Side-chain replacements in a nanobody against a clostridial GCN5 N-acetyltransferase

Target, N-acetyltransferase GCN5 from Clostridia (possibly a single domain of the protein): MEEIRDIKVILKTSDITRVLAESVYNPTQERLMSRVDEYTNNTNVAAFGYIVDGSICGVIVLDTAQKEKIIILDIAVSKSSQHLGIGSKLINYVLVCLKPSIILAETDDDAVGFYRKYGFEINNLGEKYPNIKRYECKYVNNM

Starting binder, a nanobody of 113 residues: DVQLVESGGGLVQPGGSLRLSCAASESIFRSYLLAWYRQGPGEQRELVAVIFSSDLIFYADSVKGRFTISRDNAKNMVYLLMSNLRPEDTAVYYCNRGDAEPWGQGTQVTVSS

Structure prediction before any mutation:
Amino acid sequence: MEEIRDIKVILKTSDITRVLAESVYNPTQERLMSRVDEYTNNTNVAAFGYIVDGSICGVIVLDTAQKEKIIILDIAVSKSSQHLGIGSKLINYVLVCLKPSIILAETDDDAVGFYRKYGFEINNLGEKYPNIKRYECKYVNNM
Amino acid sequence: DVQLVESGGGLVQPGGSLRLSCAASESIFRSYLLAWYRQGPGEQRELVAVIFSSDLIFYADSVKGRFTISRDNAKNMVYLLMSNLRPEDTAVYYCNRGDAEPWGQGTQVTVSS
């Protein structure tokens, strides 16, 4: 059985942090736990999990401070479940259930292909530091 | 109106067991999830266990295998069965609909030899 659930309350459990660690964004355990603490304590942060047979296989973390403009703070899919479209299904959930006008993400060369394939507009933000290219990814929800 | 009442706490020796109960109003009981939290001396309140409306259950890592959350839909009751209790489990225990008002007064659990 597959479902998407609000998992904000369990963000600090190993069930969730193991999946978030599959994101290469902040590979150290210390930085991951610090970031999860920040997410947990911020009332404007929402988090949803993709669940298959009681197991968390994907996680999306969102800044919802502006209802019409949602920012993806993290998106991760467990290694064993990659290539099953779970990332896209999580974004579909945001569009259908939260109904923002715009979804934004900022990312790097490693992840920008996912956003492009989904249909985000990609804007090159240049290099803030040598060899570190950043991209703004924008999806306009046309209903 | 009383919306949440926790009970069942007490003094217990290490290795002992306790069963906590939470009587919830109908509206709180029908929430997306119900959870147990605890707050130890000088500590922040932390999640212990969660039961979702779908009956999906998750536990904090520190209590996995020792604690069991359950509910009785007919009585609007949530339970926490605590086994193999340790001194670090000493805390005030609260049930809640997901770190949101209202909070009950909680029930004290003290694990001491």
């Amino acid at each position: 059985m597959e479902e998407i659930r609000d998992i904000k309350v369990i963000l600090k459990t190993s069930d969730i942090t193991r999946v978030l660690a599959e994101s290469v964004y902040n590979p150290t355990q210390e930085r991951l736990m610090s970031r999860v603490d920040e997410y947990t304590n911020n009332t404007n942060v929402a988090a949803f999990g993709y669940i298959v047979d009681g197991s968390i296989c994907g996680v999306i973390v969102l800044d919802t401070a502006q209802k019409e403009k949602i920012i993806i703070l993290d998106i991760a899919v467990s290694k064993s479940s990659q290539h099953l479209g779970i990332g896209s299904k999580l974004i579909n959930y945001v569009l259908v259930c939260l109904k923002p006008s715009i979804i934004l993400a900022e990312t790097d060369d490693d992840a920008v292909g996912f956003y492009r394939k989904y249909g985000f507009e990609i804007n090159n933000l240049g290099e803030k530091y040598p060899n570190i290219k950043r991209y703004e990814c924008k999806y306009v929800n046309n209903m | 109106d009383v919306q949440l009442v926790e009970s069942g706490g007490g003094l217990v020796q290490p290795g002992g067991s306790l069963r906590l109960s939470c009587a919830a109003s109908e509206s709180i009981f029908r929430s997306y999830l119900l959870a147990w939290y605890r707050q130890g001396p000088g500590e922040q309140r932390e999640l212990v266990a969660v039961i979702f409306s779908s009956d999906l259950i998750f536990y904090a890592d520190s209590v996995k295998g020792r604690f069991t959350i359950s509910r009785d839909n007919a009585k609007n009751m949530v339970y926490l069965l605590m086994s193999n209790l340790r001194p670090e489990d000493t805390a005030v225990y609260y049930c809640n609909r997901g770190d949101a008002e209202p909070w009950g007064q909680g029930t004290q659990v003290t694990v001491s030899s």

The site lay mostly near the target's N terminus. It comprised strand residues E3, R5, D6, I51 and I56, loop residues I7, V9, I10, T13 and G54, and helix residues S14 and D15. Numbering ran sequentially along each chain and followed no antibody scheme.

Every structure and every change in binding here was predicted by computer, and none was measured. Each mutant was built on the best design so far, the incumbent, and compared with it. Replacements were always in the binder. The starting design, the first incumbent, could not be placed reliably on the target, so its residues had no known contacts.

The first mutant carried L56→F and F58→H, both in CDR2. Computed binding went down. Its position on the target was also uncertain, so neither the bulkier ring at 56 nor the more polar one at 58 could be singled out.

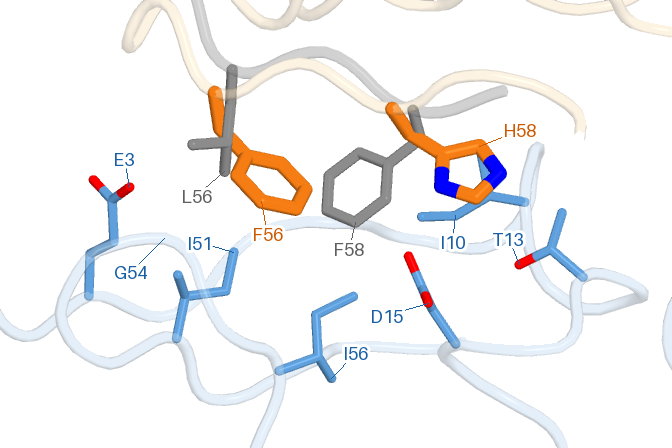
L56→F and F58→H near target I10, D15, I51, G54 and I56, with old side chains in gray, new ones in orange and target residues in blue. Throughout, dashed lines are the polar contacts of just the one model drawn; a bond that most other predictions lack is treated as absent in the text.

The second mutant combined Y59→G in CDR2 with G98→Q in CDR3. It was a poorer predicted binder. Glycine loosens a backbone and glutamine restricts it by comparison, but without a dependable complex there was no telling whether either mattered.

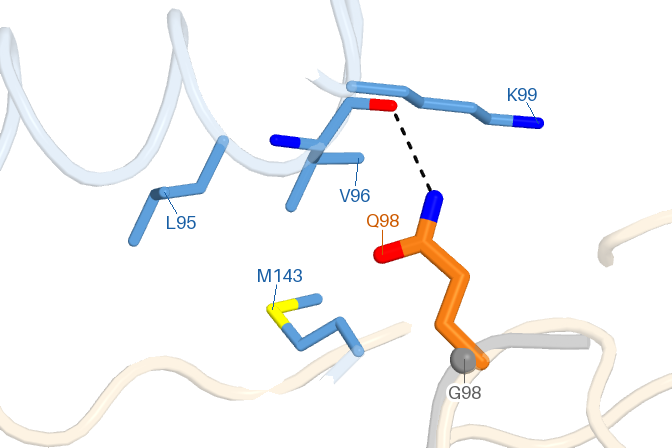
G98→Q near target L95, V96, K99 and M143, with the old binder laid onto the mutant's pose.

In the third mutant, Y32→N in CDR1 accompanied L56→F and F58→Y. Computed binding fell. The binding geometry stayed unresolved and offered no explanation.

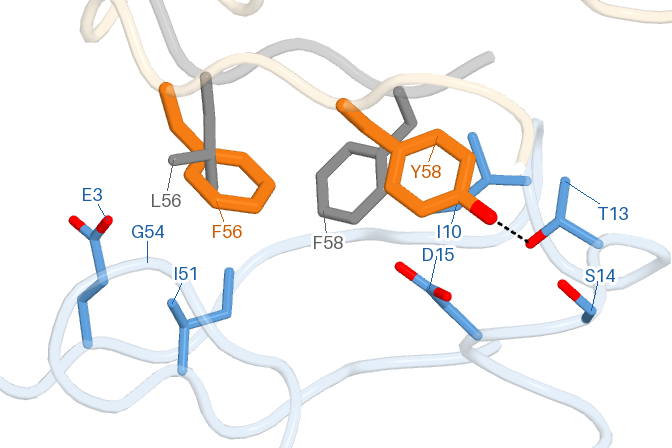
L56→F and F58→Y beside target I10, T13, D15, I51 and G54.

The fourth mutant made two CDR2 replacements, F52→Y and F58→M, adding a hydroxyl to one ring and exchanging the other for a flexible chain. The result was a poorer predicted binder, with no contacts that could be trusted.

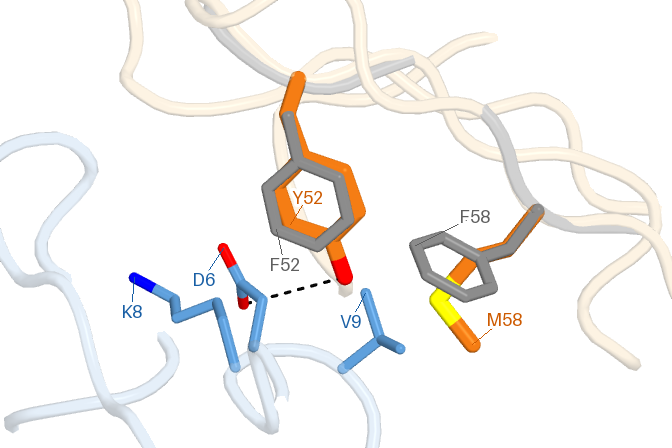
F52→Y and F58→M with target D6, K8 and V9, the old binder laid onto the mutant's pose.

The fifth mutant brought together Y32→T, S54→K and F58→Y. Computed binding went down. The nanobody again found no well-defined seat, and the three effects could not be separated.

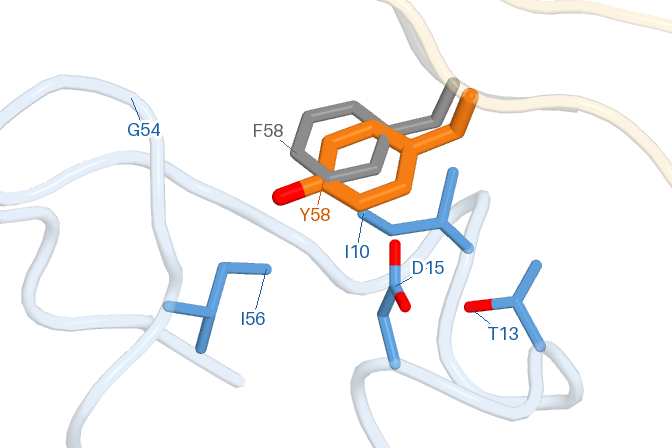
F58→Y beside target I10, T13, D15, G54 and I56.

The sixth mutant removed two aromatic rings from CDR2 through F52→P and Y59→G. It was a poorer predicted binder, and its placement remained doubtful. Proline and glycine both tend to disturb strands, a possible but unconfirmed cause. The starting design was still the incumbent.

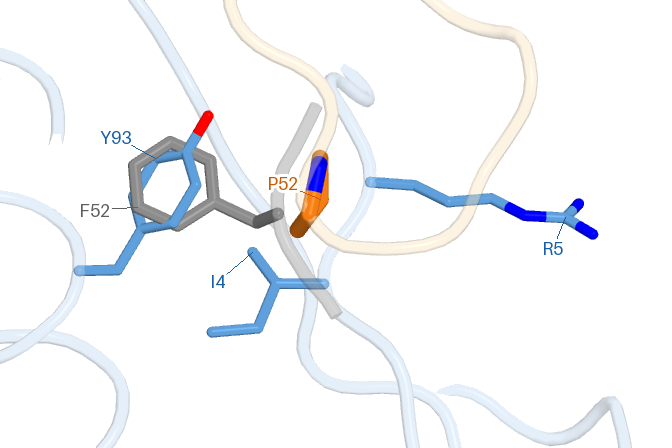
F52→P near target I4, R5 and Y93, with the old binder laid onto the mutant's pose.

The seventh mutant carried F52→Y, S53→T and I57→K, all in CDR2. Computed binding went up sharply, and the complex was now predicted with confidence. Y52 lay against target R5 and hydrogen-bonded to the backbone of target D6. T53 grazed R5, and K57 made no consistent contact. A tyrosine hydroxyl can bond to exposed backbone where phenylalanine cannot, so it may have helped fix the nanobody in place. However, F52→Y had not been enough alongside F58→M, and no single replacement could be credited. All three were carried forward in the new incumbent.

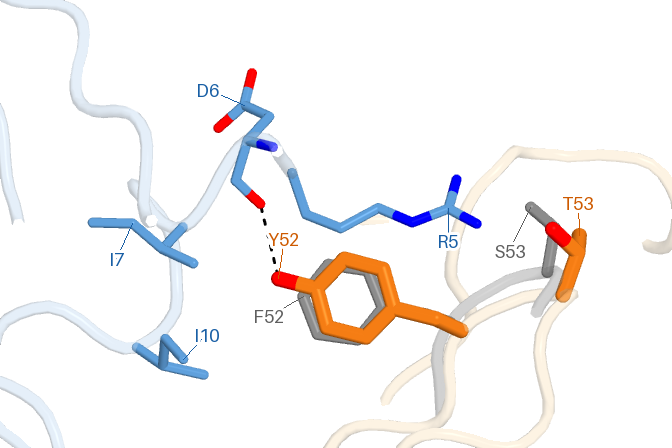
F52→Y and S53→T beside target R5, D6, I7 and I10.

The eighth mutant introduced L56→I, F58→H and G98→A. In the incumbent, L56 rested on target I51 and G54, F58 covered target I10, D15 and I56, and G98 brushed target V9. This was a much poorer predicted binder, and the defined complex was lost. Histidine plausibly suited two isoleucines less well than phenylalanine did, and isoleucine's branch near the backbone may have altered the fit at binder position 56. Neither idea was tested alone.

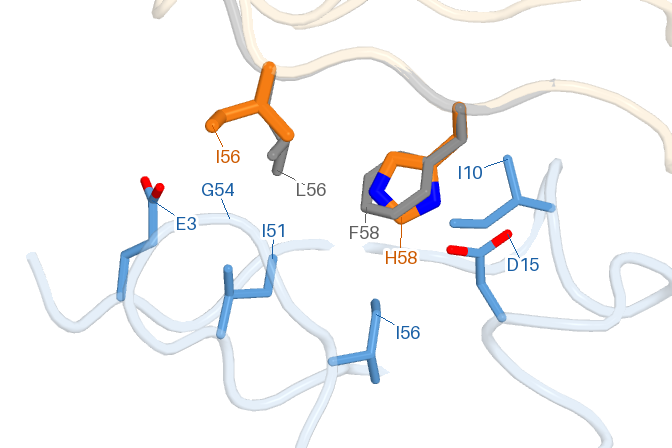
L56→I and F58→H near target I10, D15, I51, G54 and I56, with the mutant laid onto the earlier design's pose.

The ninth mutant had a single replacement, Y59→L, at a residue that only skimmed target T13. Computed binding dropped steeply, and the nanobody could no longer be positioned with confidence. So light a contact did not explain the loss. The ring may instead have supported the binder's own structure next to F58.

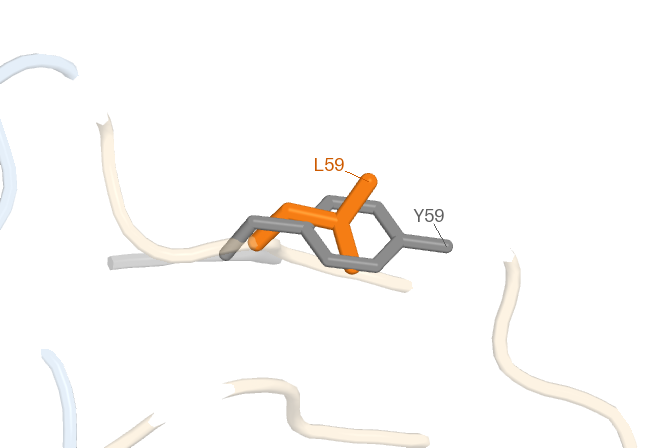
Y59→L, with no target residue close enough to be drawn.

The tenth mutant combined Y32→I, L56→F and F58→Y. Y32 had leaned on target D6, L56 on target I51 and G54, and F58 on target I10, D15 and I56. Computed binding went down by a wide margin, and no reliable arrangement remained. Isoleucine offered an aspartate no polar partner, and the larger side chains at 56 and 58 may have crowded the hydrophobic patch. Any of these could have contributed.

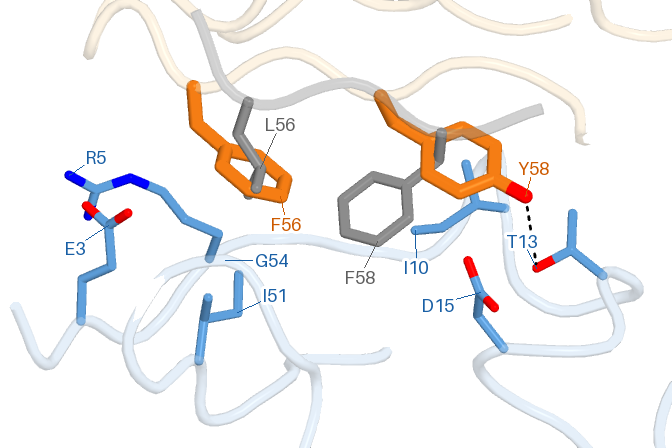
L56→F and F58→Y beside target I10, T13, D15, I51 and G54.

The eleventh mutant carried L33→W in CDR1, F58→Y and G98→N. L33 had sat against target V9, which G98 touched lightly, while F58 lay on target I10, D15 and I56. It was a far poorer predicted binder, with an uncertain orientation. Extra bulk around V9 was one possible cause, and the hydroxyl at 58, shared with the previous mutant, was another.

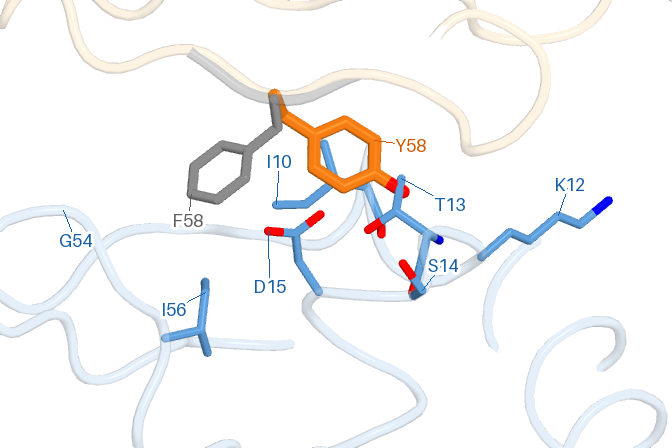
F58→Y near target I10, T13, D15 and I56, with the mutant laid onto the earlier design's pose.

The twelfth mutant made V50→L and S54→K in CDR2, along with G98→I. V50 had packed against target I10, S54 had just reached target E3 and R5, and G98 had grazed target V9. Computed binding fell heavily, leaving no trustworthy complex. All three side chains grew, which suggested crowding, and a lysine at 54 might have been repelled by R5 despite the nearby E3. The seventh mutant remained the incumbent.

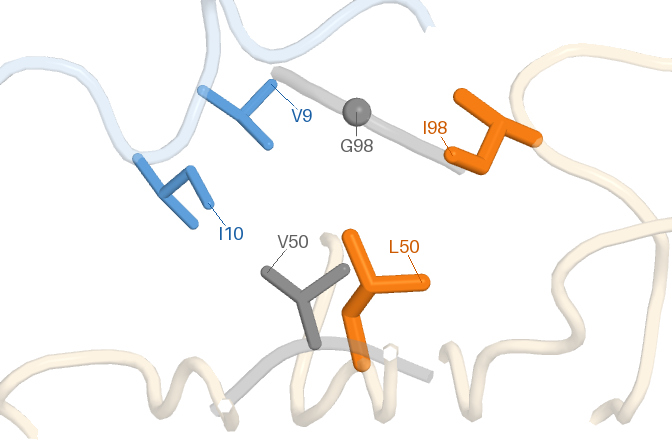
V50→L and G98→I beside target V9 and I10.

The thirteenth mutant paired Y59→W with G98→A. The old residues made only glancing contact, Y59 with target T13 and G98 with target V9. This was a better predicted binder. W59 and A98 kept the same faint contacts, which did not account for the gain. An aromatic ring at 59 may have preserved support that leucine could not give, and alanine may have stiffened CDR3, but their shares were unknown. The result also suggested that G98→A had not been the main trouble in the eighth mutant. Both replacements entered the incumbent.

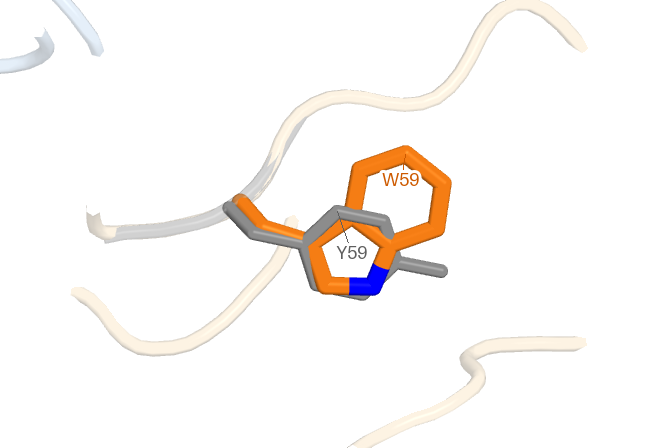
Y59→W, with no target residue near enough to appear.

The fourteenth mutant changed only Y32→D. In the incumbent, Y32 lay against target D6 and hydrogen-bonded to it. Computed binding went up greatly. D32 formed a salt bridge with target R5, while T53 gained a hydrogen bond to the same arginine and framework L47 came to rest on target V9. The negative charge probably held R5 where CDR2 could also engage it, outweighing the lost contact with D6. Asparagine, threonine and isoleucine at 32 lacked that charge, though they had appeared only with other replacements and in earlier backgrounds. This mutant became the incumbent.

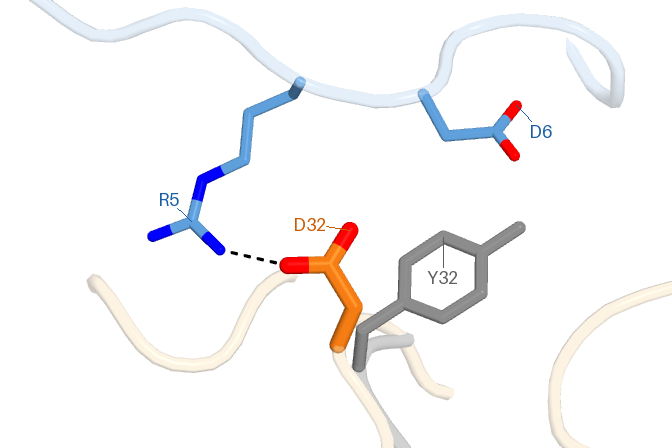
Y32→D beside target R5 and D6.

The fifteenth mutant tested L56→M alone, where leucine packed against target I51 and G54. Computed binding went down. Methionine reached the same residues and binder L33 gained contact with target V9, but L47 lost V9, and S54 lost its hydrogen bonds to target E3 and R5. The longer, more flexible chain may have shifted CDR2 enough to disturb its polar contacts. Leucine was retained.

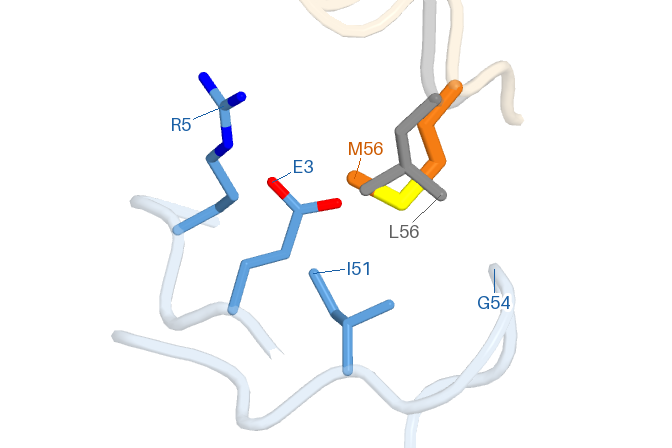
L56→M beside target E3, R5, I51 and G54.

The best design overall was the fourteenth mutant, a far better predicted binder than the start, with a confidently modelled interface. It carried Y32→D, F52→Y, S53→T, I57→K, Y59→W and G98→A.

Final sequence: DVQLVESGGGLVQPGGSLRLSCAASESIFRSDLLAWYRQGPGEQRELVAVIYTSDLKFWADSVKGRFTISRDNAKNMVYLLMSNLRPEDTAVYYCNRADAEPWGQGTQVTVSS

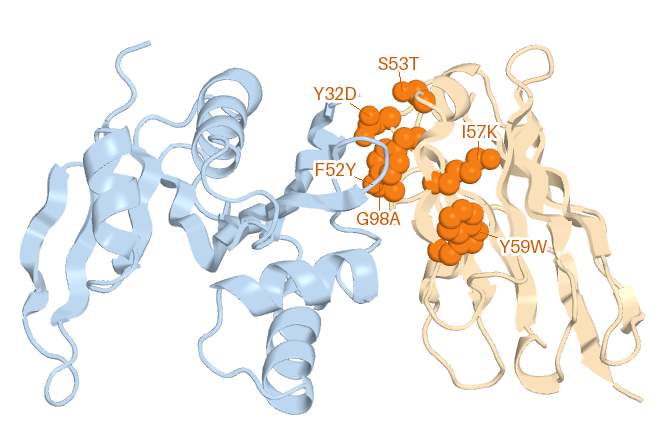
The whole final complex, with the target in pale blue, the binder in pale orange and the side chains that differ from the start as orange spheres.

The predictions favored a binder that surrounded target R5 with complementary groups. Aspartate at 32 supplied a salt bridge and gave the clearest gain from a single replacement. Tyrosine at 52 lay along the arginine and bonded to the target's D6 backbone. Small hydroxyl side chains, T53 and S54, hydrogen-bonded to R5, with S54 also reaching target E3.

On the neighboring hydrophobic surface, the predictions favored the original nonpolar residues: L56 on target I51 and G54, F58 on target I10, D15 and I56, and L47 on target V9 and I10. The framework added polar contacts that were never varied, with D61 hydrogen-bonding to target S14 and K64 forming a salt bridge with target D15. At the margin, an aromatic residue at 59 and a small one at 98 fared best.

The clearest things to avoid, on these predictions, were leucine at 59 and methionine at 56, each unfavorable alone. Every mutant that replaced F58, put lysine at 54, or enlarged 33 or 50 was also a poorer predicted binder, as were those with anything larger than alanine at 98. Those replacements always came with others, so they were weaker warnings.